# Nanobody design review: a Campylobacter WG repeat-containing protein

The target was a WG repeat-containing protein from Campylobacter.

Target sequence: MGLLDNNLRTILEPKFDYIDEKFNNGFVKIRFNDKYGFISEKGEIIEPQFDKIWNFENNIAKVLINQEIKFINTKGEFVE

Starting nanobody, numbered sequentially along the chain: EVQLVESGGGLVQAGGSLRLSCVASGITISNNLLAWYRQPPGNERDWVATIIRGLTVYADSVKGRFTVSRDNAKNTLYLQMNSLEPEDTATYYCWDRQNNIWGQGTLVTVSS

This is the structural model for those sequences.
């Protein structure tokens, strides 16, 4: 119990292996296992899931997923 | 088991300074996404600042006046508040995004 609890608690840190150097338009880019996502300045996470991402502009970001260009809102939901 | 406890609030005159503390237990704060929020009397909680690893970002209303920092040895997050204004009056909360826990809050009252 104690060993697993301590080890598991330490392992439950944020799941990304890279974070960009600064926020752009309220978001910072993150990467985990060669997939990209975002963290917002208010602490919301768009989980790493995209093959490529571009910065948010006007609350919309372009992403590449499954060889398709798509657009997401600030909650990570596809638009249109 | 994971707890966040804020302290350091109090009464201060406009133009003054105050340093809030958020002591974390059950987690190591150096890698967590932590934030300060505040709730003015009769209003909703407003975002103040976020820290993730070494990266920090501030709401426009506090930029240049407030500074977030951490002391890993004490497992403590700080909010240094300078040039305080009456509109900064609020209960200040720290938030751990990964565990989705809040502290109890610490009241800051800024008098003119």
């Amino acid at each position: 119990m104690g060993l697993l609890d301590n080890n598991l608690r330490t392992i439950l840190e944020p799941k990304f292996d890279y974070i960009d150097e600064k926020f752009n338009n309220g978001f910072v880019k993150i990467r985990f296992n060669d997939k990209y996502g975002f963290i917002s300045e208010k602490g919301e996470i768009i989980e790493p899931q995209f093959d490529k991402i571009w910065n948010f502009e006007n609350n919309i970001a372009k992403v590449l997923i499954n060889q398709e260009i798509k657009f997401i809102n600030t909650k990570g939901e596809f638009v249109e | 088991e994971v707890q966040l406890v804020e302290s350091g609030g109090g009464l201060v005159q406009a133009g003054g300074s105050l340093r809030l503390s958020c002591v974390a237990s059950g987690i190591t704060i150096s890698n967590n996404l932590l934030a300060w929020y505040r709730q003015p009397p009769g209003n909703e909680r407003d975002w103040v600042a976020t820290i993730i690893r070494g990266l920090t970002v501030y709401a426009d209303s506090v930029k240049g006046r407030f500074t977030v920092s951490r002391d890993n040895a004490k497992n403590t997050l700080y909010l240094q508040m300078n040039s305080l204004e009456p509109e900064d009056t609020a209960t200040y909360y720290c938030w751990d995004r990964q565990n989705n826990i809040w502290g109890q809050g610490t009241l800051v009252t800024v008098s003119s």

None of these binders was made or tested, and all structures and binding effects are predictions.

## CDR2 and the hydrophobic patch around target Phe23

The first candidate carried two CDR2 mutations, Arg53 to Phe and Leu55 to Asp. Arg53 had rested against target Phe16, and Leu55 against target Phe23 and Val28. Predicted affinity rose, and this candidate became the parent.

The binder shifted on the target. Phe53 met target Glu21, while Asp55 lay against target Lys22 and Phe23 and hydrogen-bonded to the latter's backbone. Binder Ile52 moved from target Phe16 and Ile19 to Glu21, binder Leu33 moved from target Gly43 to Ile19, and binder Thr50 reached target Phe23. Aspartate is a good partner for exposed backbone amides, which may have favored the new position, but this comparison did not separate the two mutations.

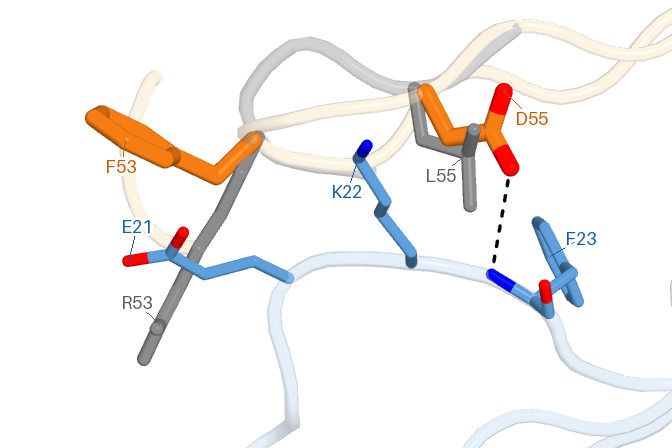
Arg53 to Phe and Leu55 to Asp near target Glu21, Lys22 and Phe23, with the old binder overlaid on the new pose (old side chains gray, new ones orange, target residues blue). Throughout, dashed lines are the polar contacts of just the one model drawn; some don't hold up in repeat predictions, and the text doesn't count them.

Next came Leu33 to Phe in CDR1, where the leucine touched target Ile19 and Ile39. The candidate came out ahead in the prediction, and the mutation was kept. Phe33 retained those neighbors and added target Phe23 and Gly43, so the broader ring probably filled this hydrophobic patch more completely.

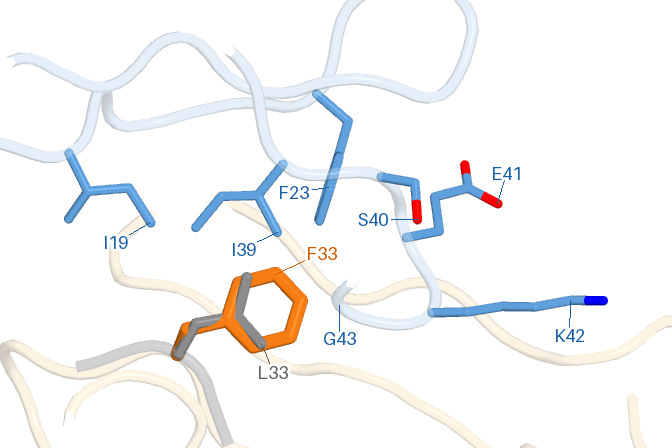
Leu33 to Phe among target Ile19, Phe23, Ile39 and Gly43.

## The CDR3 edge and the center of the interface

Gln98 to Asn shortened a CDR3 side chain that touched target Phe16 and hydrogen-bonded to its backbone. Predicted affinity was about the same, so the parent stayed. Asn98 kept the contact without the hydrogen bond, suggesting that the bond contributed little.

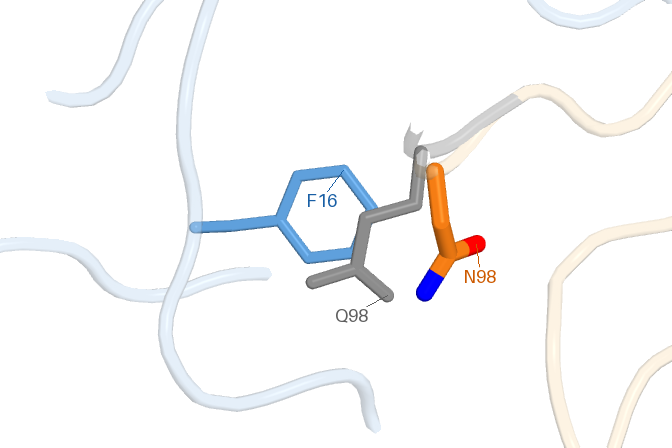
Gln98 to Asn beside target Phe16.

Phe33 to Val was paired with Asn100 to Gln. In the parent, Phe33 covered target Ile19, Phe23, Ile39 and Gly43, and Asn100 in CDR3 hydrogen-bonded to target Glu13. The predicted effect was strongly negative. The binder could not be placed reliably, which left no new contacts to examine. Valine may have underfilled the patch, though the longer side chain at position 100 could also have contributed.

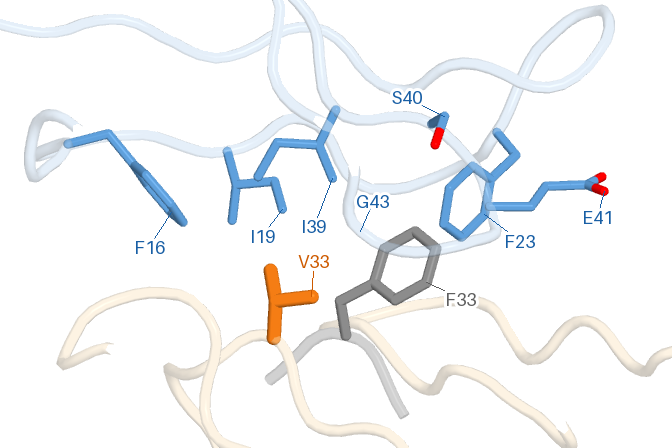
Phe33 to Val, with target residues including Ile19, Phe23 and Ile39.

Asp55 to Gln replaced the residue that lay along target Lys22 and Phe23 and bonded to the Phe23 backbone. Predicted affinity fell sharply. Gln55 made the same contacts, but neighboring binder Gly54 lost its backbone hydrogen bond to the backbone of target Glu21. A longer, neutral side chain may have disturbed the close fit of the two loops, although the visible change was small for so large an effect.

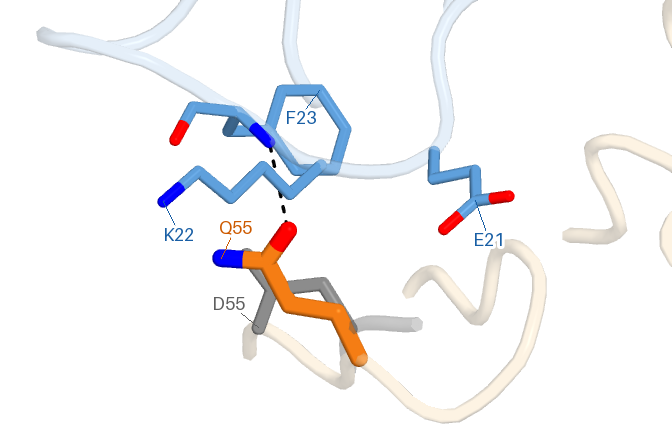
Asp55 to Gln near target Glu21, Lys22 and Phe23, with the old binder overlaid on the new pose.

Another candidate combined Phe33 to Ile, on the hydrophobic patch, with Val57 to Ile, where the valine touched target Phe23 and Glu41. It came out far behind in the prediction and gave no trustworthy binding arrangement. A branched side chain might have been a poor substitute for the flat ring, or the extra bulk at position 57 might have crowded the interface. Neither was tried alone.

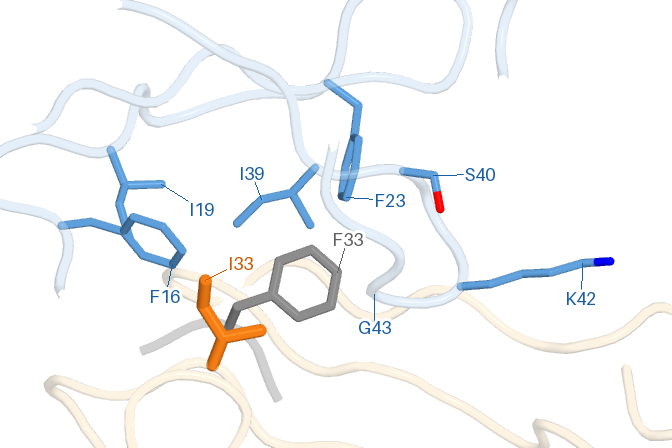
Phe33 to Ile, with target residues including Ile19, Phe23 and Ile39.

Ile52 to Gly removed a CDR2 side chain nestled among target Glu21, Lys22, Phe23 and Val28. The result was a large fall in predicted affinity. Gly52 made no lasting contact, and the binder moved. Its Phe33 lost target Ile19, its Thr50 lost target Phe23, and its Gln98 lost the bond to target Phe16. The isoleucine probably both buried hydrophobic surface and held the other contacts in register.

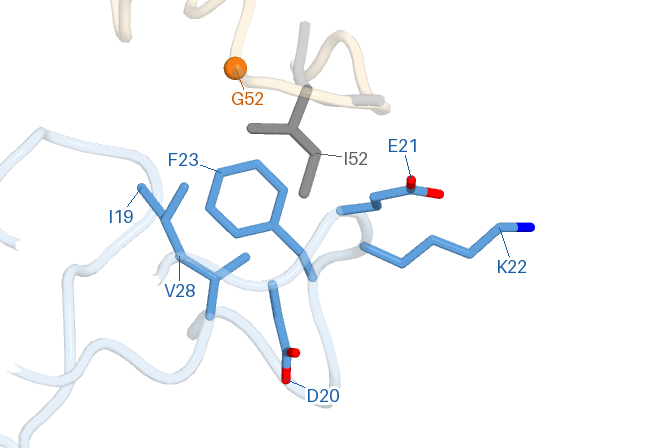
Ile52 to Gly beside target Ile19 through Phe23 and Val28.

Phe33 to Trp and Asn100 to Tyr put larger aromatics in place of the ring on the hydrophobic patch and the amide bonded to target Glu13. This pair finished far behind the parent in the prediction, and the modelled complex was too uncertain to interpret. Crowding at either site was plausible. Every replacement of Phe33 had come with a second mutation, so a specific need for phenylalanine remained an inference.

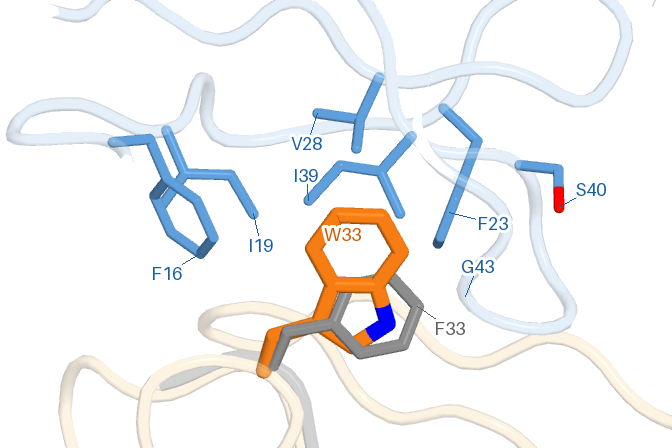
Phe33 to Trp overlaid on the parent's pose, with target residues including Ile19, Phe23, Val28 and Ile39.

## CDR1 and CDR2 along target Ile19 to Phe23

Asn31 to Arg changed a CDR1 residue that only grazed target Ile19. The predicted effect was neutral, and the mutation was not kept. Arg31 also just brushed that residue, and was probably too peripheral for its charge to matter.

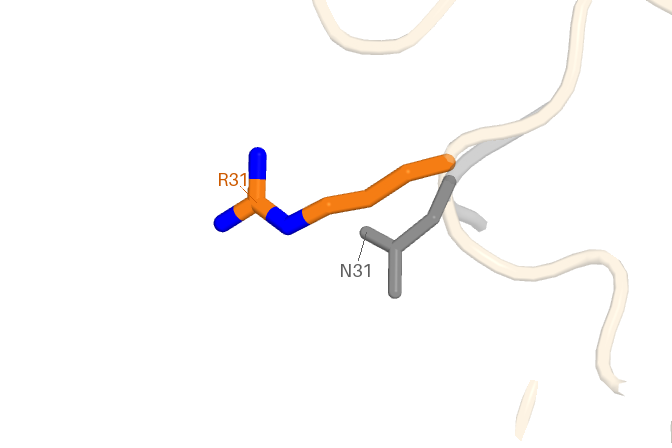
Asn31 to Arg, with no target residue close enough to be drawn.

Phe53 to Arg restored the starting residue at a position where the ring now leaned on target Glu21. Predicted affinity rose, and this candidate became the parent. Arg53 kept the contact and added a salt bridge to the same glutamate, while binder Gln98 lost its bond to the target Phe16 backbone. Charge pairing was the likely benefit. The result also suggested that the first candidate had owed its gain to Asp55, with the shifted pose giving position 53 an acidic neighbor better suited to arginine.

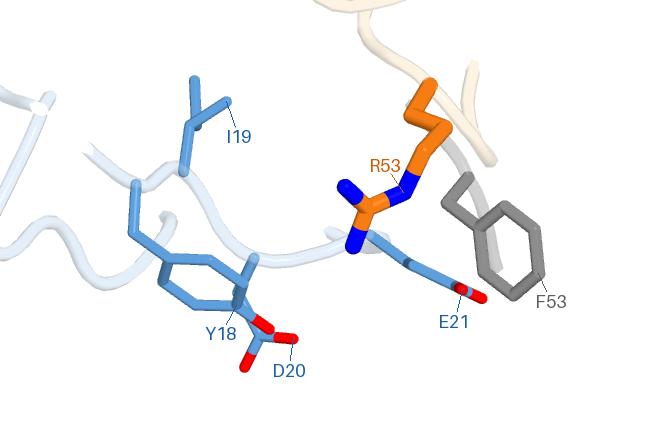
Phe53 to Arg near target Tyr18, Ile19, Asp20 and Glu21.

Ile52 to Val and Asp55 to Asn were tried together. Ile52 touched target Glu21 through Phe23 and Val28, while Asp55 lay against target Lys22 and Phe23 and bonded to the target backbone at Glu21 and Phe23. Predicted affinity dropped steeply. Val52 touched target Ile19 and Phe23, Asn55 kept only target Lys22, and binder Gly54 lost its bond to target Glu21. These chemically conservative mutations appeared to loosen the pairing of the loops, though their separate shares were unknown.

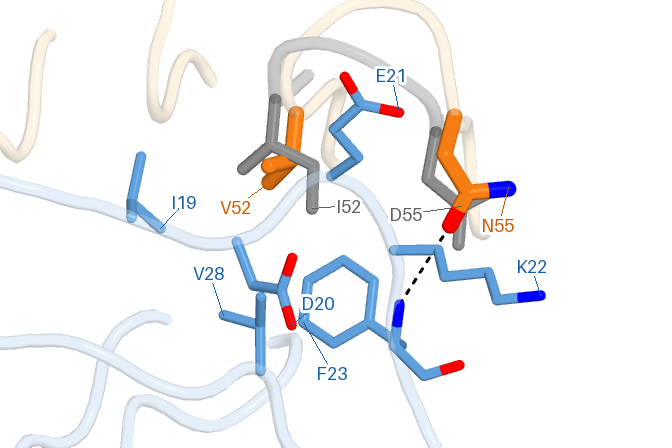
Ile52 to Val and Asp55 to Asn beside target Ile19 through Phe23 and Val28.

## CDR3 along target Glu13 to Phe16

Gln98 to Asn was tried again in the current parent, where the glutamine touched target Phe16 without a hydrogen bond. The prediction was essentially unchanged, and the parent was retained. Asn98 made the same contact, so either amide seemed adequate.

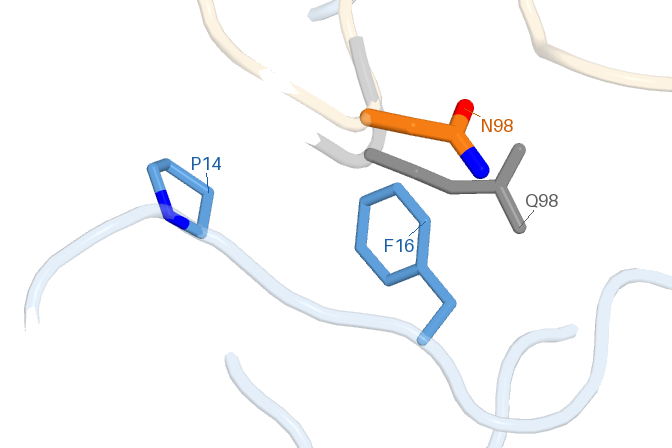
Gln98 to Asn near target Pro14 and Phe16.

Asn99 to Arg altered a residue with no consistent target contact. The candidate came out level in the prediction and was not carried forward. Arg99 and Gln98 of the binder both reached target Pro14, and binder Phe33 added target Phe16 and Val28, but binder Asp55 lost its backbone bond to target Glu21. The changes may have offset one another, or each may have mattered little.

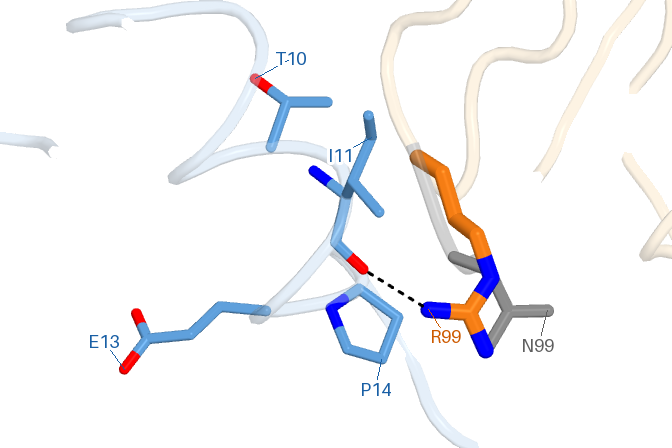
Asn99 to Arg near target Thr10, Ile11, Glu13 and Pro14.

Asn100 to Ile replaced the amide that touched and hydrogen-bonded to target Glu13. The predicted effect was negative. Ile100 rested on target Pro14 instead, and binder Gln98 regained its bond to target Phe16. These contacts apparently did not make up for losing a polar partner for the glutamate.

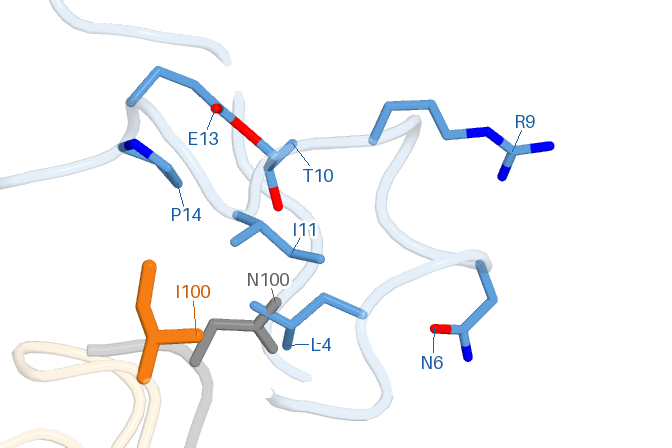
Asn100 to Ile, with target residues including Ile11, Glu13 and Pro14.

## The target turn from Glu41 to Gly43

Thr50 to Lys changed a CDR2 residue that touched target Phe23 and hydrogen-bonded to the backbone of target Glu41. Predicted affinity fell a long way, and no dependable pose emerged. Despite the nearby glutamate, a long, charged side chain probably could not fit the space that threonine occupied.

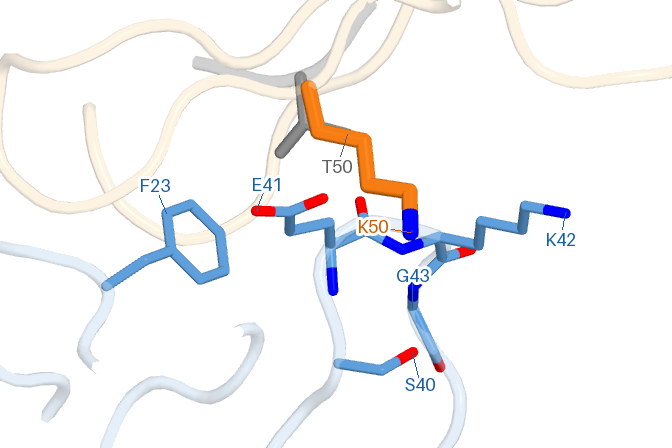
Thr50 to Lys overlaid on the parent's pose, near target Phe23 and Ser40 through Gly43.

Trp95 to Glu replaced a CDR3 ring that lay against target Gly43. This candidate came out behind in the prediction. Glu95 found no stable partner, binder Arg97 stopped packing against target Gly43, and binder Asp55 lost its bond to target Glu21. Elsewhere, binder Phe33 reached target Phe16, and binder Gln98 bonded to the target backbone at Lys15 and Phe16. Glycine leaves the backbone exposed, and a flat ring probably covered it better than a carboxylate could.

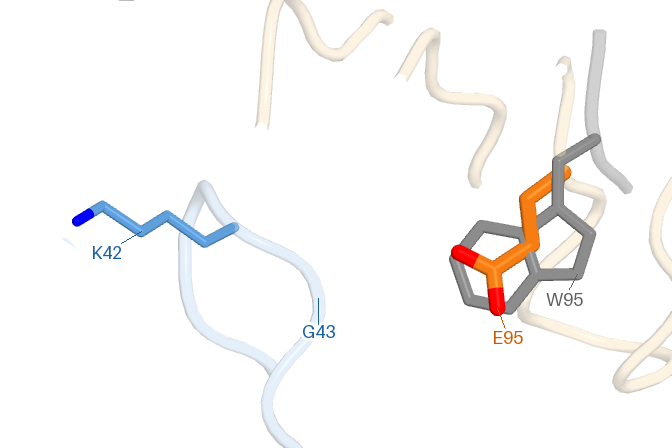
Trp95 to Glu beside target Lys42 and Gly43.

## The whole interface

The best design was the parent produced by restoring Arg53. It differed from the start only by Leu33 to Phe and Leu55 to Asp, yet came out far ahead of it in the prediction, with a confidently modelled interface.

Final sequence: EVQLVESGGGLVQAGGSLRLSCVASGITISNNFLAWYRQPPGNERDWVATIIRGDTVYADSVKGRFTVSRDNAKNTLYLQMNSLEPEDTATYYCWDRQNNIWGQGTLVTVSS

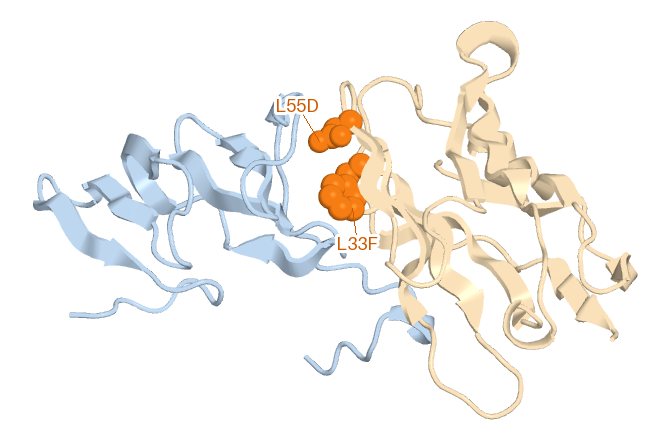
The final complex, with the target pale blue, the binder pale orange and the side chains that differ from the start as orange spheres.

The predictions favored a binder that covered the hydrophobic patch around target Phe23 and paired closely with the adjoining backbone. That meant phenylalanine at binder position 33, isoleucine at 52, a short, acidic aspartate at 55 beside Gly54, and arginine at 53 facing target Glu21. They also favored a small, polar threonine at 50, an aromatic ring at 95 over target Gly43, and a hydrogen-bonding side chain at 100 for target Glu13. Binder Tyr37, Trp47 and Arg97 bonded to the target backbone from Glu41 to Gly43, but were never varied.

The predictions argued against stripping the side chain from position 52, or placing glutamine at 55, lysine at 50, glutamate at 95 or isoleucine at 100. Replacing Phe33 also looked risky, though that evidence came only from paired mutations. The mutations tried at binder positions 31, 98 and 99 left predicted affinity about the same, even when they added contacts.